The target was a YbhB/YbcL family Raf kinase inhibitor-like protein from Microbacteriaceae: MENGVDGNDELSKERHDMKLSSTDFEDGGQLDTRHGKKFDNVSPQLAWTDLPSGTGSLALTMIDTDPVARGYVHWFVDGIPPVDREFHSGDGGAVPVGRELTAYAGPFPPSGTHEYVFTLYALDPSAPELSAKTTANELPRVVAGHVLATSELKVNFTNPNS

The starting design was a 91-residue minibinder: QKHKKIKEKLEIAISLKRILEALMKTMAKMLVILDKLYDKAREKGMSPEVIKAIKKIMKAVDKAWRAFRSMAKRARKKIKKLREELAKRRQ

A model of the two together, with the target as the first chain:
Amino acid sequence: MENGVDGNDELSKERHDMKLSSTDFEDGGQLDTRHGKKFDNVSPQLAWTDLPSGTGSLALTMIDTDPVARGYVHWFVDGIPPVDREFHSGDGGAVPVGRELTAYAGPFPPSGTHEYVFTLYALDPSAPELSAKTTANELPRVVAGHVLATSELKVNFTNPNS
Amino acid sequence: QKHKKIKEKLEIAISLKRILEALMKTMAKMLVILDKLYDKAREKGMSPEVIKAIKKIMKAVDKAWRAFRSMAKRARKKIKKLREELAKRRQ
Repeated sequence: MENGVDGNDELSKERHDMKLSSTDFEDGGQLDTRHGKKFDNVSPQLAWTDLPSGTGSLALTMIDTDPVARGYVHWFVDGIPPVDREFHSGDGGAVPVGRELTAYAGPFPPSGTHEYVFTLYALDPSAPELSAKTTANELPRVVAGHVLATSELKVNFTNPNS
Repeated sequence: QKHKKIKEKLEIAISLKRILEALMKTMAKMLVILDKLYDKAREKGMSPEVIKAIKKIMKAVDKAWRAFRSMAKRARKKIKKLREELAKRRQ
């Protein structure tokens, strides 16, 4: 049982094999500066496999989870067709599939190291269509009850000038 | 008579939804094929123009998929509405 949860939530916890991965960094690793906003601003490669049966679409978010960042959204793509595929390095800003509600903007922590979380959502066919103004922070609320699975990747980015 | 007309509308809406879902499946399969072609073209060192053309085709197929998804959602809402109407008339 994960710490910080009273009671047994195992019945509400869905087991799934969906996996988000990257060739540009390991989960919990360090993101190279070429991905940073002030450098080459190149989105990392991301791949997704083993989608739940019945998935209607996917959505991807990238959020700076450091408290200083106040949930700053670095990337948000929705309406991704539910097939195993990838975004290649650099696809951000002009993705081949899906709709970028927030175009990729690489990490730019003012100092030190921030943690960034990529989250892939598998949504059922009845999930509401998002408005073009929907932010990634609103996504869990807007699609509540329609999420079949999530998969996360976490990565650190360090401001090299601090 | 009313029930028959509502049932006929329902049958048409269900058929449209199924066609749209079949189109979505076809578009999604084409995206898998295009992604493999894109990877192979890059691996073989094809010109930037060829690689851009493949990506442009992907975007077109993706847009079609999303348009069909929106149409299918509207068809589902119509089906739900017709079923509710039919159920109310049977009371």

The site consisted mostly of loops. Binder helix 1 lay along target P81 to H88, while helix 2 ran from target D91 and P96, past P81 and P82, to P125 and E129. All structures and outcomes here were computed, not measured.

Trial 1 combined L31Q, D35W and W65V, and the predicted consequence for binding was a large loss. Binder W65 had rested against target S57 and G79 through P82, whereas valine held no lasting contact. Binder W35 spread over more surface but gave up a salt bridge to target R85, and the pose shifted.

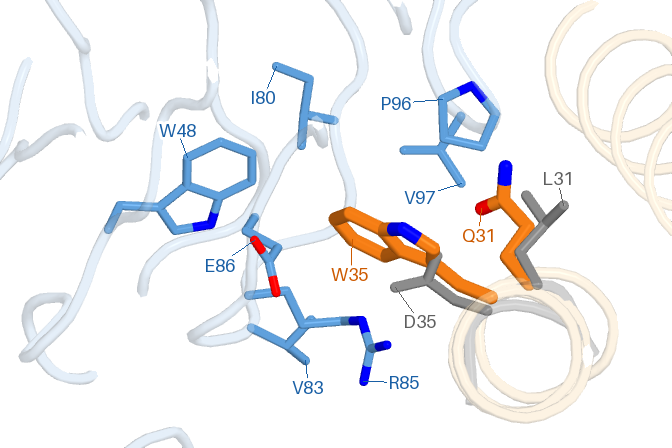
D35W and L31Q near target W48, R85 and V97, with the old binder laid onto the new pose (old side chains gray, new orange, target blue). In every panel, a dashed line is a polar contact in that particular model; some don't hold up in repeat predictions, and the text doesn't count them.

For trial 2, L31M, D62L and R66T, the call was that predicted binding fell sharply. Binder D62 and R66 had hydrogen-bonded to the target backbone at G98 and G79, respectively. Neither bond survived, plausibly because leucine has no polar side-chain group and threonine is short.

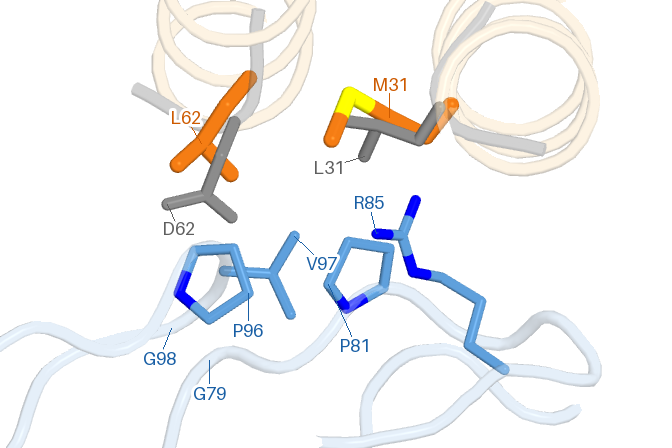
D62L and L31M near target P81, R85, V97 and G98.

With R42K, M58W and K59H in trial 3, the binder was expected to bind far less tightly. Binder M58 and K59 had both leaned on target P96, and the variant could not be placed reliably. Tryptophan may have crowded that loop.

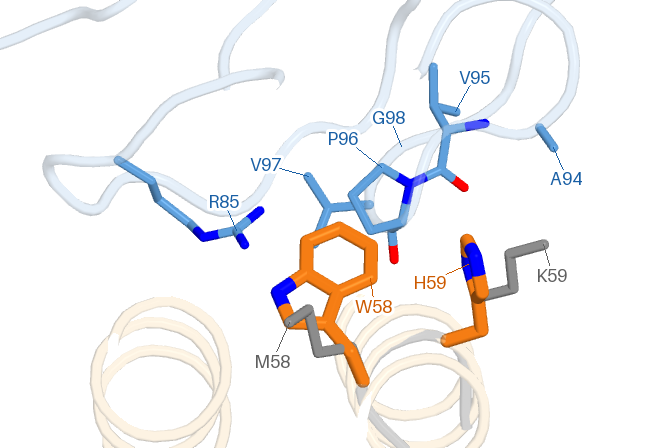
M58W and K59H near target V95, P96 and V97, laid onto the earlier pose.

The computed guess for trial 4 was that D35L and R66E greatly weakened binding. Binder L35 still touched target R85 but could not pair with its charge. Binder E66 lost the hydrogen bond to target G79 and put a negative charge near target E129, probably adding repulsion.

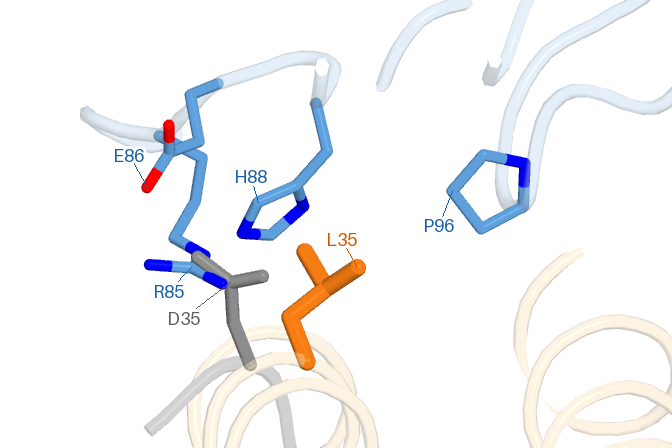
D35L near target R85, E86 and H88.

In trial 5, the D35Q, D39T and K59M variant seemed about equal in predicted affinity to the best design so far. Binder Q35 hydrogen-bonded to target R85 and H88, binder T39 kept the bond to H88, and binder M59 stayed against target P96. Removing negative charge near target E86 may have offset the lost salt bridge. The starting design was retained.

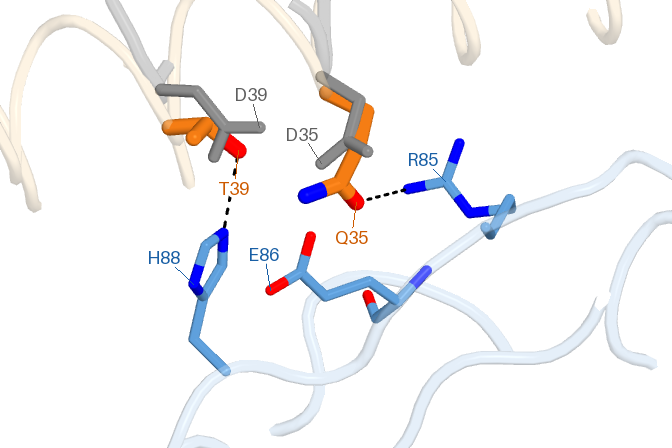
D35Q and D39T near target R85, E86 and H88.

Trial 6 paired D35L with W65F, for a large predicted loss in binding. No dependable pose emerged. Leucine could not form the salt bridge to target R85, and phenylalanine's smaller ring may have covered target P81 and P82 less well.

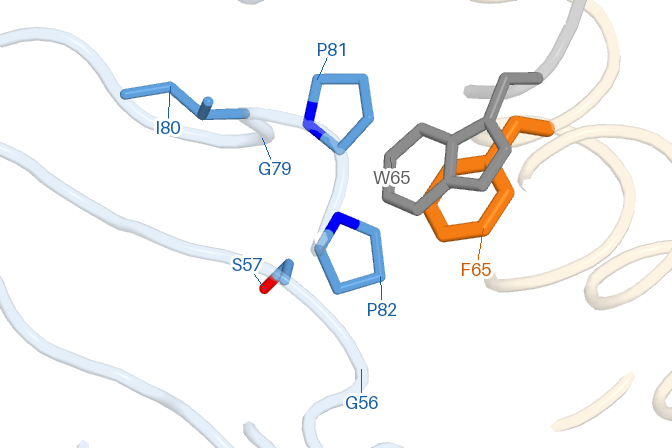
W65F near target S57 and G79 through P82.

The call on L31Y, V32Y and R66M in trial 7 was that modelled binding dropped steeply. Binder L31 had nestled against target P81 and V97, and binder V32 against target V83. Tyrosines may have been too bulky there, but the variant's placement was too uncertain to tell.

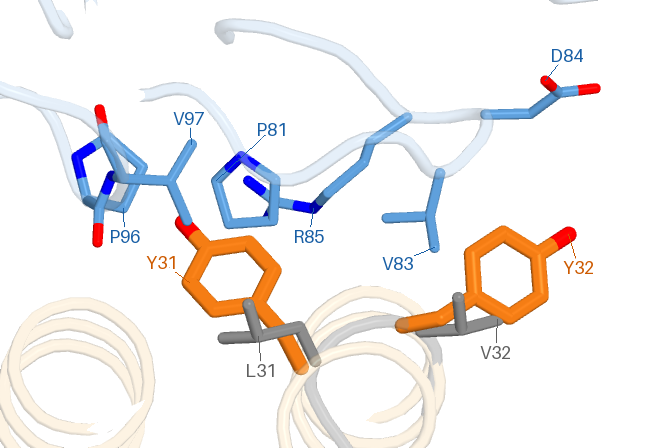
L31Y and V32Y near target P81, V83 and V97, laid onto the earlier pose.

With K55Y and K73Q, trial 8 was expected to bind more tightly. Binder Y55 traded a salt bridge with target D91 for a hydrogen bond to the backbone of target A94, while staying against P96. Aromatic rings often suit proline, which may have helped. Binder Q73 preserved the bonds to the target backbone at P125 and A127. Both swaps were carried forward.

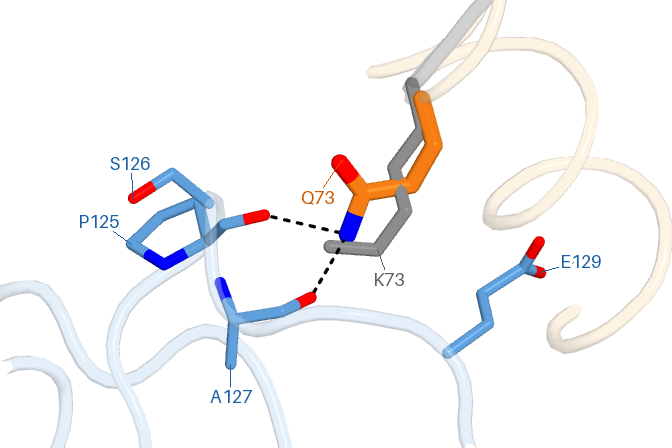
K73Q near target P125, A127 and E129.

Trial 9 brought D39A, M58Y and S70N, and a large predicted loss in complex formation. Binder D39 and S70 had hydrogen-bonded to target H88 and E129, respectively, while binder M58 only grazed target R85 and P96. With no trustworthy pose, crowding at position 58 remained just a possibility.

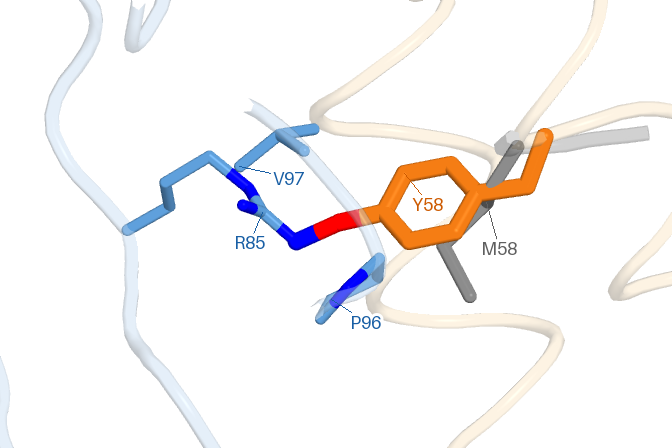
M58Y near target R85, P96 and V97.

For T26S, K59M and D62S in trial 10, predicted binding was up. Binder M59 added a backbone-to-backbone hydrogen bond with target P96, and binder S62 kept its bond to target G98 without carrying a charge. Binder Y55 gained contacts with target D91 and V95, suggesting a closer fit, although binder R66 lost its bond to target G79. Binder S26 lay outside the interface. All three swaps were kept.

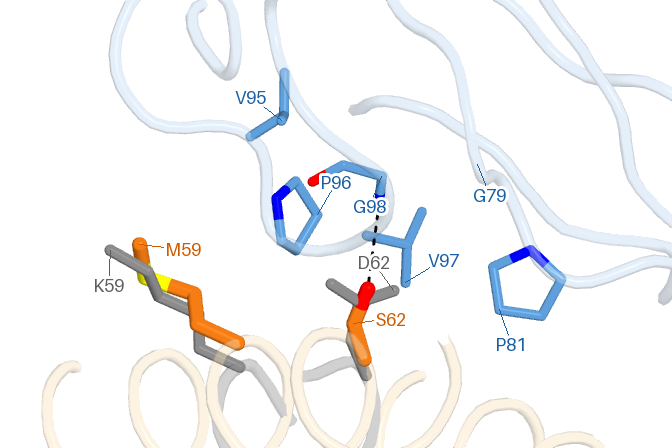
D62S and K59M near target V95 through G98.

With E21L, I33V and K52N in trial 11, the binder was expected to bind about as tightly as the best design so far. None of these positions engaged the target steadily before or after, and the swaps were not kept.

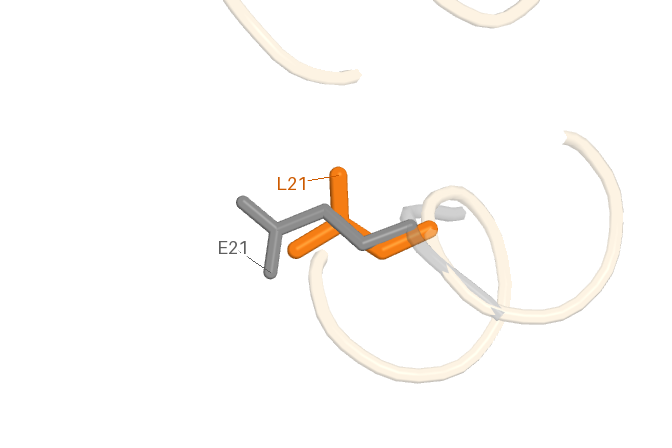
E21L, with no target residue close enough to draw.

The prediction for trial 12 was that K5E and R76S left binding about unchanged. Binder position 5 was off the interface, and S76 gave up arginine's packing against target P125 and S126, which therefore looked dispensable. Neither swap was adopted.

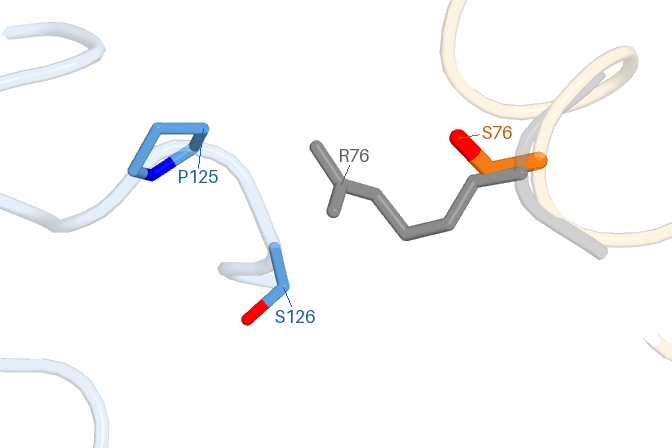
R76S near target P125 and S126.

In trial 13, the M58I and W65Y variant had much lower predicted affinity than the best design so far. Binder I58 still met target P96. Binder Y65 kept target P81 and P82 and hydrogen-bonded to the G56 backbone, but lost S57, G79 and I80. The new bond apparently could not replace tryptophan's broad coverage.

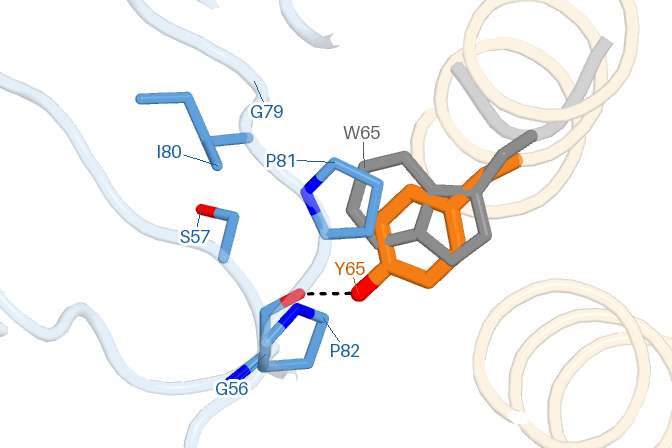
W65Y near target G56, S57 and G79 through P82.

Trial 14 made A28V, M30Q and M59K, with a predicted loss in binding. Binder position 28 still touched target V83, and position 30 stayed off the interface. Restoring binder K59 removed the backbone hydrogen bond with target P96, a plausible cause, though the swap was not tested alone.

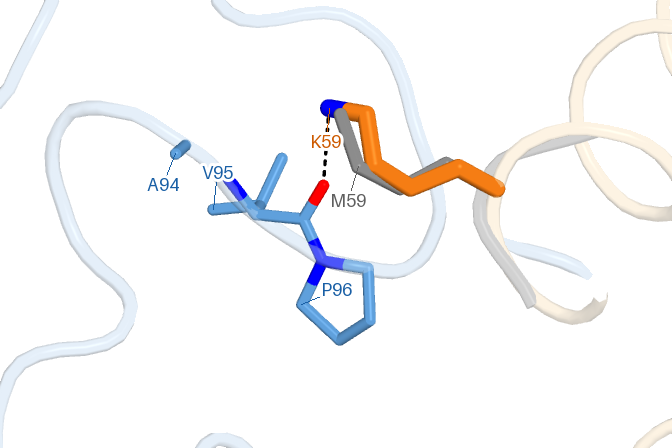
M59K near target A94, V95 and P96.

The call for R42Y and W65D in trial 15 was that computed binding was far down. Aspartate, small and charged, kept none of tryptophan's packing around target P81. The binder took a different pose, with its position 42 leaving target H88 for target K38 and N161.

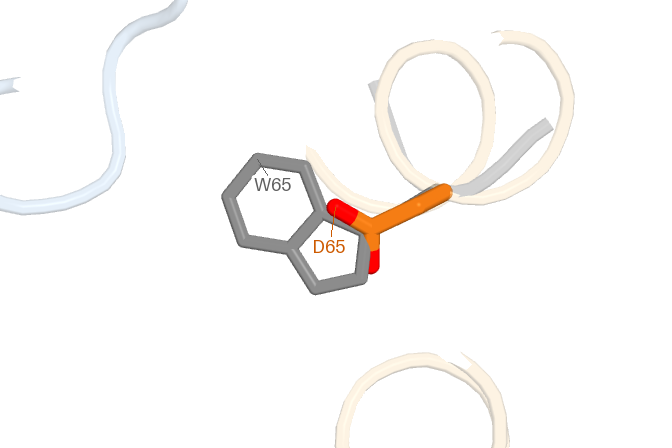
W65D, with the old binder laid onto the new pose and no target residue close enough to draw.

With L31Y and Y55E in trial 16, the binder was expected to bind less tightly. Binder Y31 touched target R85 and V97 but lost P81. Binder E55 surrendered tyrosine's hold on target D91 and A94 through P96, perhaps partly through repulsion from D91. Binder M59 also lost its backbone bond with target P96.

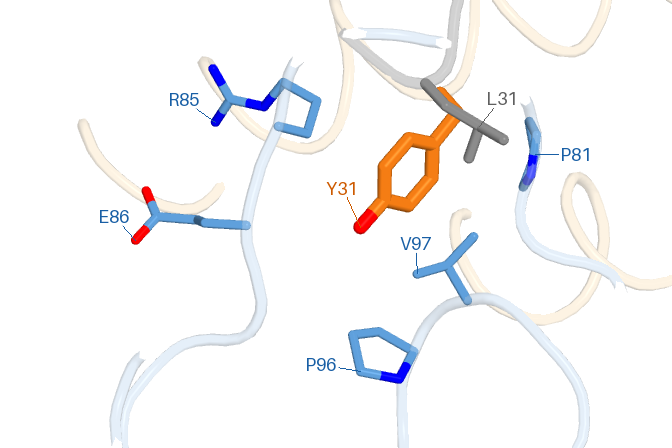
L31Y near target P81, R85 and V97.

The best design overall came from trial 10 and carried T26S, K55Y, K59M, D62S and K73Q: QKHKKIKEKLEIAISLKRILEALMKSMAKMLVILDKLYDKAREKGMSPEVIKAIYKIMMAVSKAWRAFRSMAQRARKKIKKLREELAKRRQ

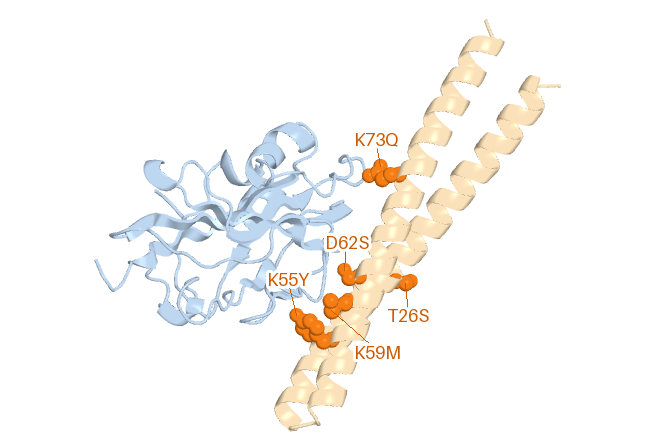
The final complex, with the target pale blue, the binder pale orange and side chains that differ from the start as orange spheres.

Because swaps always came in groups, the preferences at single positions remained inferences. On binder helix 2, the predictions favored tryptophan at 65, spread across target S57 and G79 through P82. Along the target's D91 to G98 loop, they favored tyrosine at binder 55, methionines at 58 and 59, and a small hydrogen-bonding residue at 62. Binder R66, R69, S70 and Q73 supplied polar partners for target G98, S57, E129 and the P125 to A127 backbone, respectively.

On binder helix 1, the predictions favored modest aliphatic residues at 28, 31 and 32 against target P81, V83 and V97, and polar residues at 35 and 39, charged or neutral, facing target R85 and H88. They disfavored designs that shrank binder W65, put aromatic rings at 31 or 58, made 35 or 62 hydrophobic, replaced R66, or placed an acid at 55 near target D91.